# Antibody Fv edits against the Rhizobium periplasmic heavy metal sensor

The target is the periplasmic heavy metal sensor from Rhizobium.

Target sequence: MKSLSEPDVDELTRGGGWGFAKPAELNGYPGPSHVLQMKDRLGLTDDQLLKVQEAFDLMQARASEEGKVFVEIERKLDAAFRSRAITESELRDLVATAEASRSRLRFIHLAAHLEVTQLLDAGQIAAYGKERGYSK

Starting Fv, with heavy chain (HC) and light chain (LC) each numbered sequentially: VH: EVQLQQSGTVLARPGTSVKMSCKASGYNTKFFDIHWVKQRPGQGLEWIGSIDFRKGNTNYKQKFKGKAKLTAVTSASTAYMEVNSLTNEDSAVYYCTRELLEYVLGYWGQGTLVTVSA VL: DIQMTQTTSSLSASLGDRVTIGCRASQDINVELNWYQQKPDGAVRLLIYYAILLHSGVPSRFSGSGSGTHFSLTISNLEQEDIGTYFCHQGRSLPLTFGSGTKLEIK

Here is the predicted structure of the unmutated complex.
């Protein structure tokens, strides 16, 4: 498959962010992965830590399942063009399915940022931005 | 391997209630919703509702609100459905099913037969 | 509510045939159309999801097509084990709804 690299496939199938959450990350909505990495520097309470870990685990499980789906659709699209026999009708169906999967996958990651942000206070969010280098 | 094991056949009288179970294994029950589906003899599949183990949120088809009650016990990995005020119209096979992806019913229990007769 | 229509209630075919089962949604459901098989003993399984994707363990002789409001399930090289009832199902919005089913028999 030529449209996705091996690192792309690995990231998608393990539920990695694949750049989907940048609108949240870069605009003051921390994500669960980095929040967990910085838990001590952000001063997370035990309750916050448990809830953020749960949000991360949920996001990873769902993103892994949808990521595998997206990879399979991209594989089908690649194979259809390699056959040199793809029709407009087949193309319409494949593209519709690929974009629906991409949409769900992006929502999974953005929703995790939204949930995590609701678990943190304003000071923790500000500290996150400084630790990540977003506030200058 | 994802598995859903449903409780056994129920013979019930009109006006009573039945509570059936769906025990899930092979995955973390907090991550994927359980749905319930009804099938009367010789008829098609009808969605009843769903439950989220993580938050306990439920959705019901309008006709089943107040008729069916969905609950879940996360520590037991078990979802339950209670159907009250039984009539002959409630005689059916009831399936539990787990999402593969949102609103895609990927894994199915074997069904619980409920027969309501005087 | 989104209505799902399967106009063919039963279908009879021979082993090795290619059969196609249609399904129509009352409104645009994009690709959020799934196909389920119910065996004569009552066992139900997912065949196709997102209109065209095979679920794990489903034979490649099953295929799906369509988007928007018109969808089809195709079974190539019909086998004895394919006897059963086939339901389409929309996953676009609550309440989730099924077609009335198409019963497939081998003559």
């Amino acid at each position: 498959m030529k449209s996705l690299s091996e690192p792309d496939v690995d990231e998608l199938t393990r539920g990695g962010g694949w750049g989907f959450a940048k609108p949240a990350e870069l605009n003051g909505y921390p994500g669960p992965s980095h929040v967990l990495q910085m838990k001590d520097r952000l001063g997370l309470t035990d309750d916050q830590l448990l809830k953020v870990q749960e949000a991360f685990d949920l996001m990873q499980a769902r993103a892994s399942e949808e990521g595998k789906v997206f990879v399979e659709i991209e594989r089908k699209l690649d194979a259809a063009f390699r056959s040199r026999a793809i029709t407009e009708s087949e193309l319409r169906d494949l593209v519709a399915t690929a974009e629906a999967s991409r949409s769900r996958l992006r929502f999974i990651h953005l929703a995790a940022h939204l949930e995590v942000t609701q678990l943190l206070d304003a000071g923790q969010i500000a500290a996150y931005g400084k630790e990540r280098g977003y506030s200058k | 391997e994802v598995q859903l094991q449903q409780s056994g056949t129920v013979l019930a009288r009109p006006g009573t209630s039945v509570k059936m179970s769906c025990k899930a294994s092979g995955y973390n029950t907090k991550f994927f919703d359980i749905h319930w589906v009804k099938q009367r003899p010789g008829q098609g599949l009808e969605w009843i509702g769903s439950i989220d183990f993580r938050k306990g949120n439920t959705n019901y088809k309008q006709k089943f609100k107040g008729k069916a009650k969905l609950t879940a016990v996360t520590s037991a990995s078990t979802a339950y459905m209670e159907v009250n005020s039984l009539t002959n119209e409630d005689s059916a096979v009831y399936y539990c099913t787990r999402e593969l992806l949102e609103y895609v019913l990927g894994y199915w229990g074997q069904g619980t037969l409920v027969t309501v007769s005087a | 509510d989104i209505q799902m229509t399967q106009t063919t209630s039963s279908l009879s075919a021979s082993l090795g045939d290619r059969v196609t089962i249609g399904c129509r949604a009352s409104q645009d459901i994009n690709v959020e159309l799934n196909w389920y098989q119910q065996k004569p003993d009552g066992a139900v399984r997912l065949l196709i999801y997102y209109a065209i994707l095979l679920h794990s363990g489903v034979p490649s002789r099953f295929s799906g097509s369509g988007s928007g409001t018109h969808f089809s399930l195709t079974i190539s090289n019909l086998e004895q084990e394919d006897i059963g009832t086939y339901f389409c199902h929309q996953g676009r919005s609550l309440p989730l709804t099924f077609g009335s089913g198409t019963k497939l028999e081998i003559k």

All structures and binding effects described here are computed predictions, not experimental findings.

## HC R54H + LC Y50E

In the starting design, our first incumbent, HC Arg54 lies against target Leu58 and forms salt bridges with Glu54 and Glu115. LC Tyr50 hydrogen-bonds to target Glu66 and Arg104 and rests on Val69. Predicted binding is greatly reduced, and the model cannot place the variant reliably. Histidine probably lacks the reach and charge of arginine, while glutamate would bring a negative charge near target Glu66. Either could be responsible.

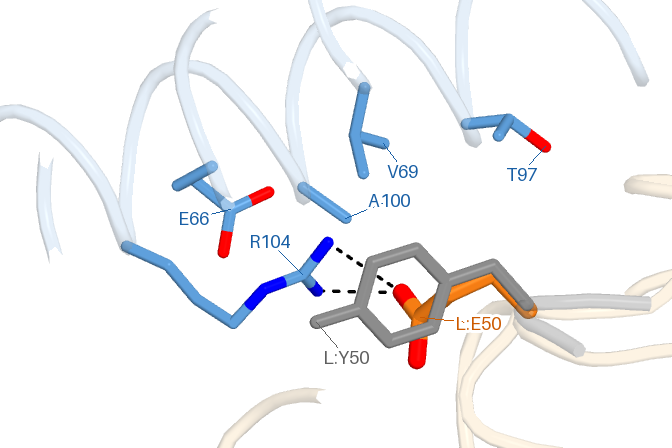
LC Y50E near target Glu66, Val69 and Arg104, with the old side chain gray, the new one orange and target residues blue. Throughout, dashed lines are the polar contacts of just the one model drawn; a bond that most other predictions lack is treated as absent in the text.

## HC F31L

HC Phe31, in CDR-H1, sits against target Asp57, Leu58 and Ala61, and its backbone hydrogen-bonds to Arg62. With leucine, predicted binding is essentially unchanged, so the incumbent stays. Leucine covers the same patch, although the backbone bond disappears, as does HC Leu101's contact with target Glu66. A sizeable hydrophobic side chain apparently suffices without being aromatic.

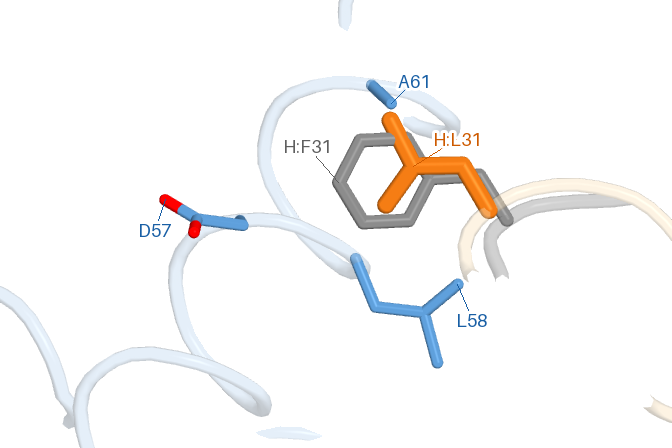
HC F31L beside target Asp57, Leu58 and Ala61.

## HC F32D + LC Y50V

HC Phe32 leans on target Glu65, while LC Tyr50 spans Glu66, Val69 and Arg104. This variant is far less likely to bind, by the model, and yields no dependable pose. Aspartate would face a like charge in target Glu65, and valine has neither tyrosine's broad ring nor its hydroxyl. The two effects cannot be separated.

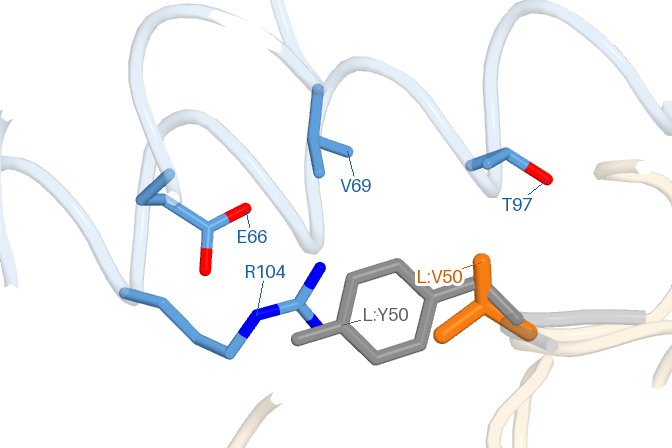
LC Y50V with target Glu66, Val69, Thr97 and Arg104.

## HC K30R + LC V31I

HC Lys30 forms a salt bridge with target Glu54, and LC Val31 touches target Ala96 and Thr97. The variant ranks far lower. Yet arginine keeps the salt bridge, and isoleucine keeps valine's contacts while adding target Ala100, so the contacts do not explain the loss.

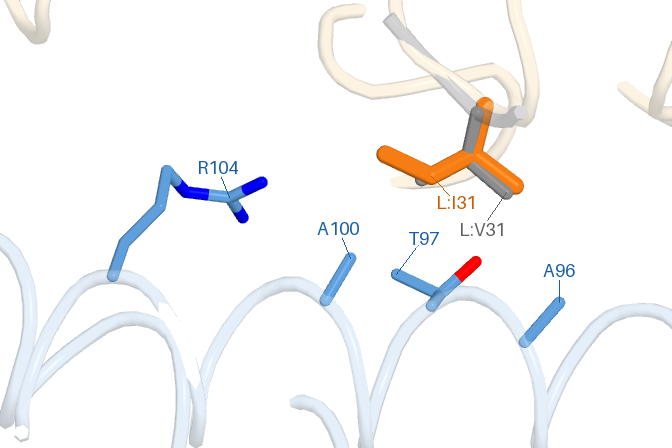
LC V31I with target Ala96, Thr97, Ala100 and Arg104.

## HC R54N

This edit alone replaces the CDR-H2 arginine that reaches target Glu54, Leu58 and Glu115. Predicted binding is sharply reduced, with no trustworthy pose. Asparagine is short and neutral, so the likely reading is that this acidic site needs a long, positively charged side chain.

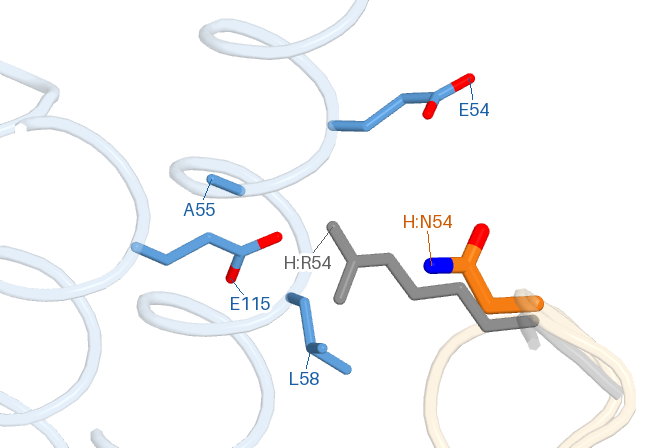
HC R54N near target Glu54, Ala55, Leu58 and Glu115.

## HC L100K + LC I52M

HC Leu100 only grazes target Glu65, and LC Ile52 rests on target Leu94 and Thr97. Predicted binding is improved, and this variant becomes the incumbent. Each new residue keeps its predecessor's partners. Elsewhere, LC Tyr50 gains contact with target Ser101, and LC Gly66 loses its backbone hydrogen bond to target Asp93. Lysine may suit the acidic surroundings, or flexible methionine may settle better against the helix, but the contacts single out neither.

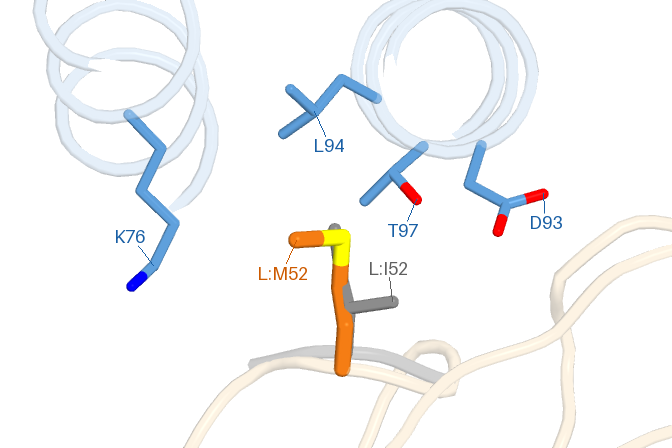
LC I52M with target Lys76, Asp93, Leu94 and Thr97.

## HC T29S + HC F31Y

HC Thr29 has no lasting contact with the target, while HC Phe31 covers target Asp57, Leu58 and Ala61. The pair ranks higher, and both edits are carried forward. Ser29 stays out of the interface, and Tyr31 retains the ring's packing and the backbone bond to target Arg62. HC Lys30 and HC Arg54 both lose their salt bridges to target Glu54, which suggests those are dispensable. No new contact accounts for the gain.

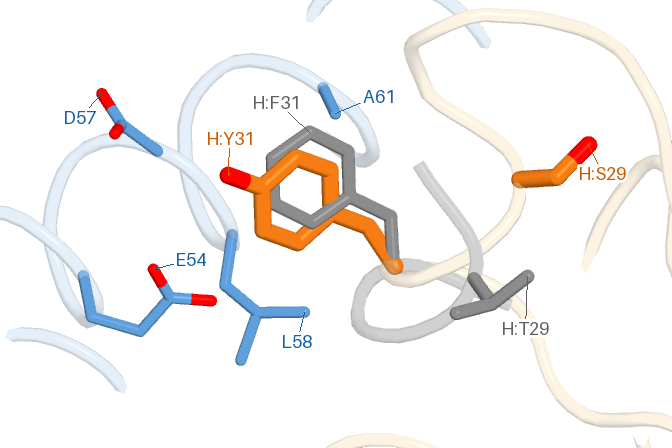
HC F31Y and HC T29S near target Glu54, Asp57, Leu58 and Ala61.

## LC L53M

LC Leu53, in CDR-L2, lies against target Ile73, Lys76 and Thr97. With methionine the design is more likely to bind, by the model, and becomes the incumbent. Met53 keeps those partners and also reaches target Glu72, probably because a longer, unbranched chain follows this surface better. The gain comes even though LC Val31 leaves target Thr97 and LC Tyr50 loses its hydrogen bond to target Arg104.

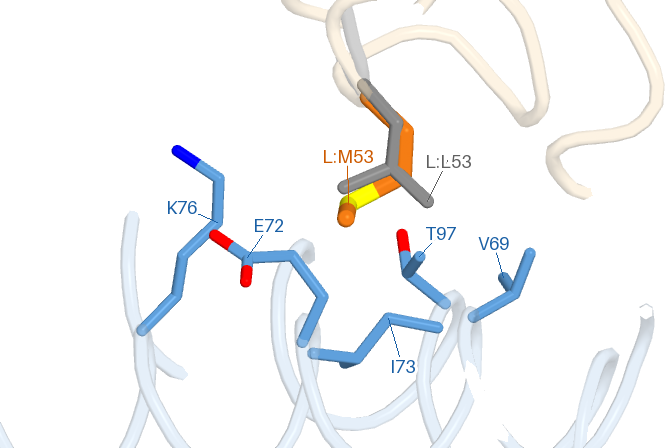
LC L53M among target Val69, Glu72, Ile73, Lys76 and Thr97.

## HC L101H + LC V31Y

In the incumbent, HC Leu101 of CDR-H3 lies across target Glu65, Glu66 and Val69, and LC Val31 touches Ala96. Predicted binding is much reduced. His101 adds a hydrogen bond to target Glu66, and LC Tyr31 adds one to Asp93. However, LC Tyr50 switches its hydrogen bond from Glu66 to Arg104, while HC Glu102's backbone bond and LC Glu32's salt bridge to Arg104 both disappear. The new bonds seem to come at the expense of a better network.

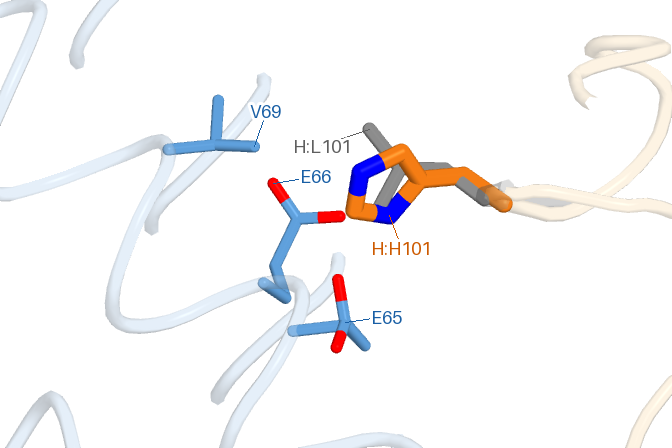
HC L101H against target Glu65, Glu66 and Val69.

## HC Y31V + HC L101E

These edits replace HC Tyr31, on target Asp57, Leu58 and Ala61, and HC Leu101, on Glu65, Glu66 and Val69. The variant falls far below the incumbent in rank. Val31 reaches only Leu58, and Glu101 leaves Val69 and sits close to the like charge of Glu66. HC Asp33's salt bridge to target Arg62 goes, along with the HC Glu102–Arg104 and LC Tyr50–Glu66 hydrogen bonds. Both lost packing and repulsion plausibly contribute.

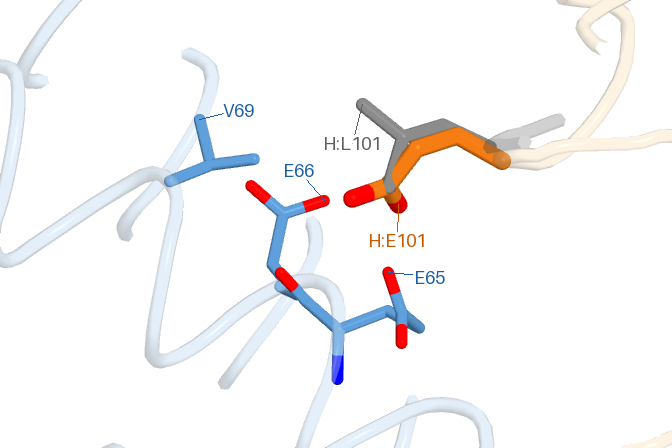
HC L101E beside target Glu65, Glu66 and Val69.

## LC N30Q + LC Y49R

LC Asn30 brushes target Ala96 and Ala100, and the framework residue LC Tyr49 rests on target Val69. By the model, the variant is much less likely to bind. Gln30 makes no stable contact, and Arg49 trades Val69 for a salt bridge with target Glu72. Next door, LC Tyr50 lets go of Glu66, and HC Glu102 loses its bond to Arg104. An exposed ion pair may be poor compensation for the ring, though the glutamine could share the blame.

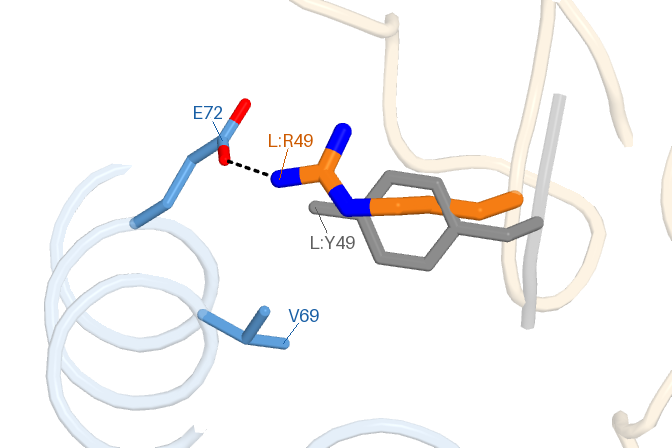
LC Y49R near target Val69 and Glu72.

## HC L101W

Here only HC Leu101 changes, the residue lying over target Glu65, Glu66 and Val69. Tryptophan ranks far lower. It keeps Glu66 and Val69 but swaps Glu65 for Arg104, while HC Phe32 comes off target Glu65 and HC Asp33 loses its salt bridge to Arg62. The bulky ring probably displaces the neighbouring CDR-H1, so hydrophobicity alone does not seem to be enough.

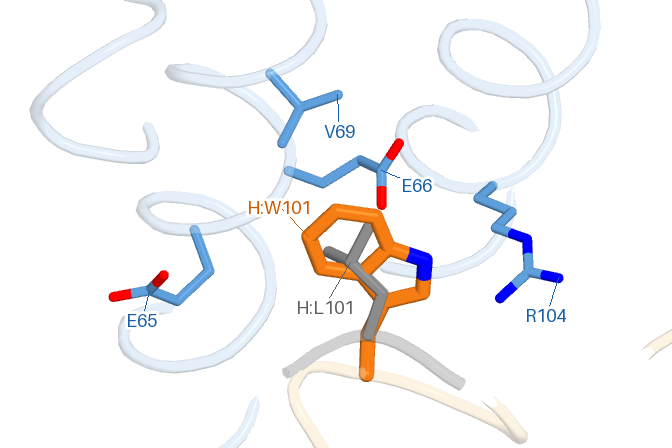
HC L101W with target Glu65, Glu66, Val69 and Arg104.

## HC R54K + HC L101F

HC Arg54 now lies on target Leu58 and pairs with Glu115, and HC Leu101 still covers Glu65, Glu66 and Val69. Predicted binding is again strongly reduced. Lys54 preserves the salt bridge but loses Leu58, and Phe101 abandons leucine's partners for target Arg104. Keeping the charge and the hydrophobic character evidently does not keep the fit, although neither edit is isolated.

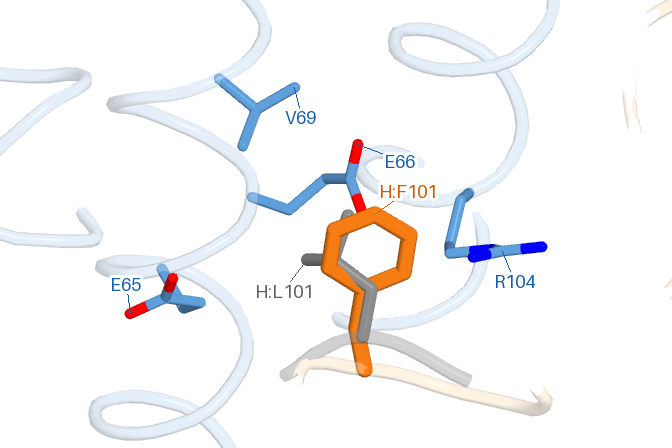
HC L101F with target Glu65, Glu66, Val69 and Arg104.

## HC K100L + HC Y103N

Both CDR-H3 residues are peripheral: Lys100 skims target Glu65 and Val69, and Tyr103 skims Arg104. Predicted binding is about the same, and the incumbent is retained. Leu100 still grazes Glu65, and Asn103 makes no persistent contact. Unless the edits offset each other, neither position matters much, which hints that LC I52M supplied the earlier shared gain.

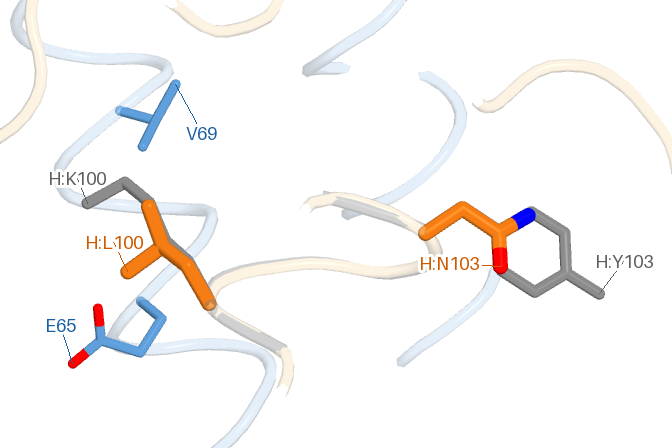
HC K100L and HC Y103N near target Glu65 and Val69.

## The final design and what the target wants

The best design carries HC T29S + HC F31Y + HC L100K + LC I52M + LC L53M. It ranks far higher than the start, and its interface is predicted with confidence.

Final sequence: VH: EVQLQQSGTVLARPGTSVKMSCKASGYNSKYFDIHWVKQRPGQGLEWIGSIDFRKGNTNYKQKFKGKAKLTAVTSASTAYMEVNSLTNEDSAVYYCTREKLEYVLGYWGQGTLVTVSA VL: DIQMTQTTSSLSASLGDRVTIGCRASQDINVELNWYQQKPDGAVRLLIYYAMMLHSGVPSRFSGSGSGTHFSLTISNLEQEDIGTYFCHQGRSLPLTFGSGTKLEIK

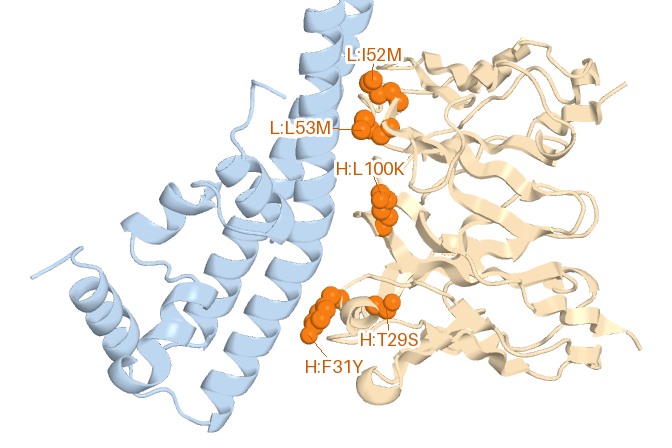
The final complex, with the target pale blue, the binder pale orange and side chains that differ from the start as orange spheres.

The site is a helical surface that mixes charged residues with small hydrophobic patches. On the heavy chain, the predictions favor arginine at 54 for target Leu58 and Glu115, and a large hydrophobic residue at 31, with tyrosine in the best design. They also favor keeping Phe32 on target Glu65, Asp33 paired with Arg62, and leucine at 101 across Glu65, Glu66 and Val69.

On the light chain, they favor tyrosines at 49 and 50 over target Val69, with Tyr50 bonded to Glu66. Flexible methionines suit 52, against target Leu94 and Thr97, and most clearly 53, against Glu72, Ile73 and Lys76. Target Arg104 is held by LC Glu32 and the HC Glu102 backbone, and Asp93 by LC Ser67.

The predictions argue against shortening HC Arg54, putting a ring at HC 101, or placing acidic residues near target Glu65 and Glu66, though much of that evidence comes from paired edits. They also give little reason to add a hydrogen bond or salt bridge if it disturbs the network around target Glu66 and Arg104.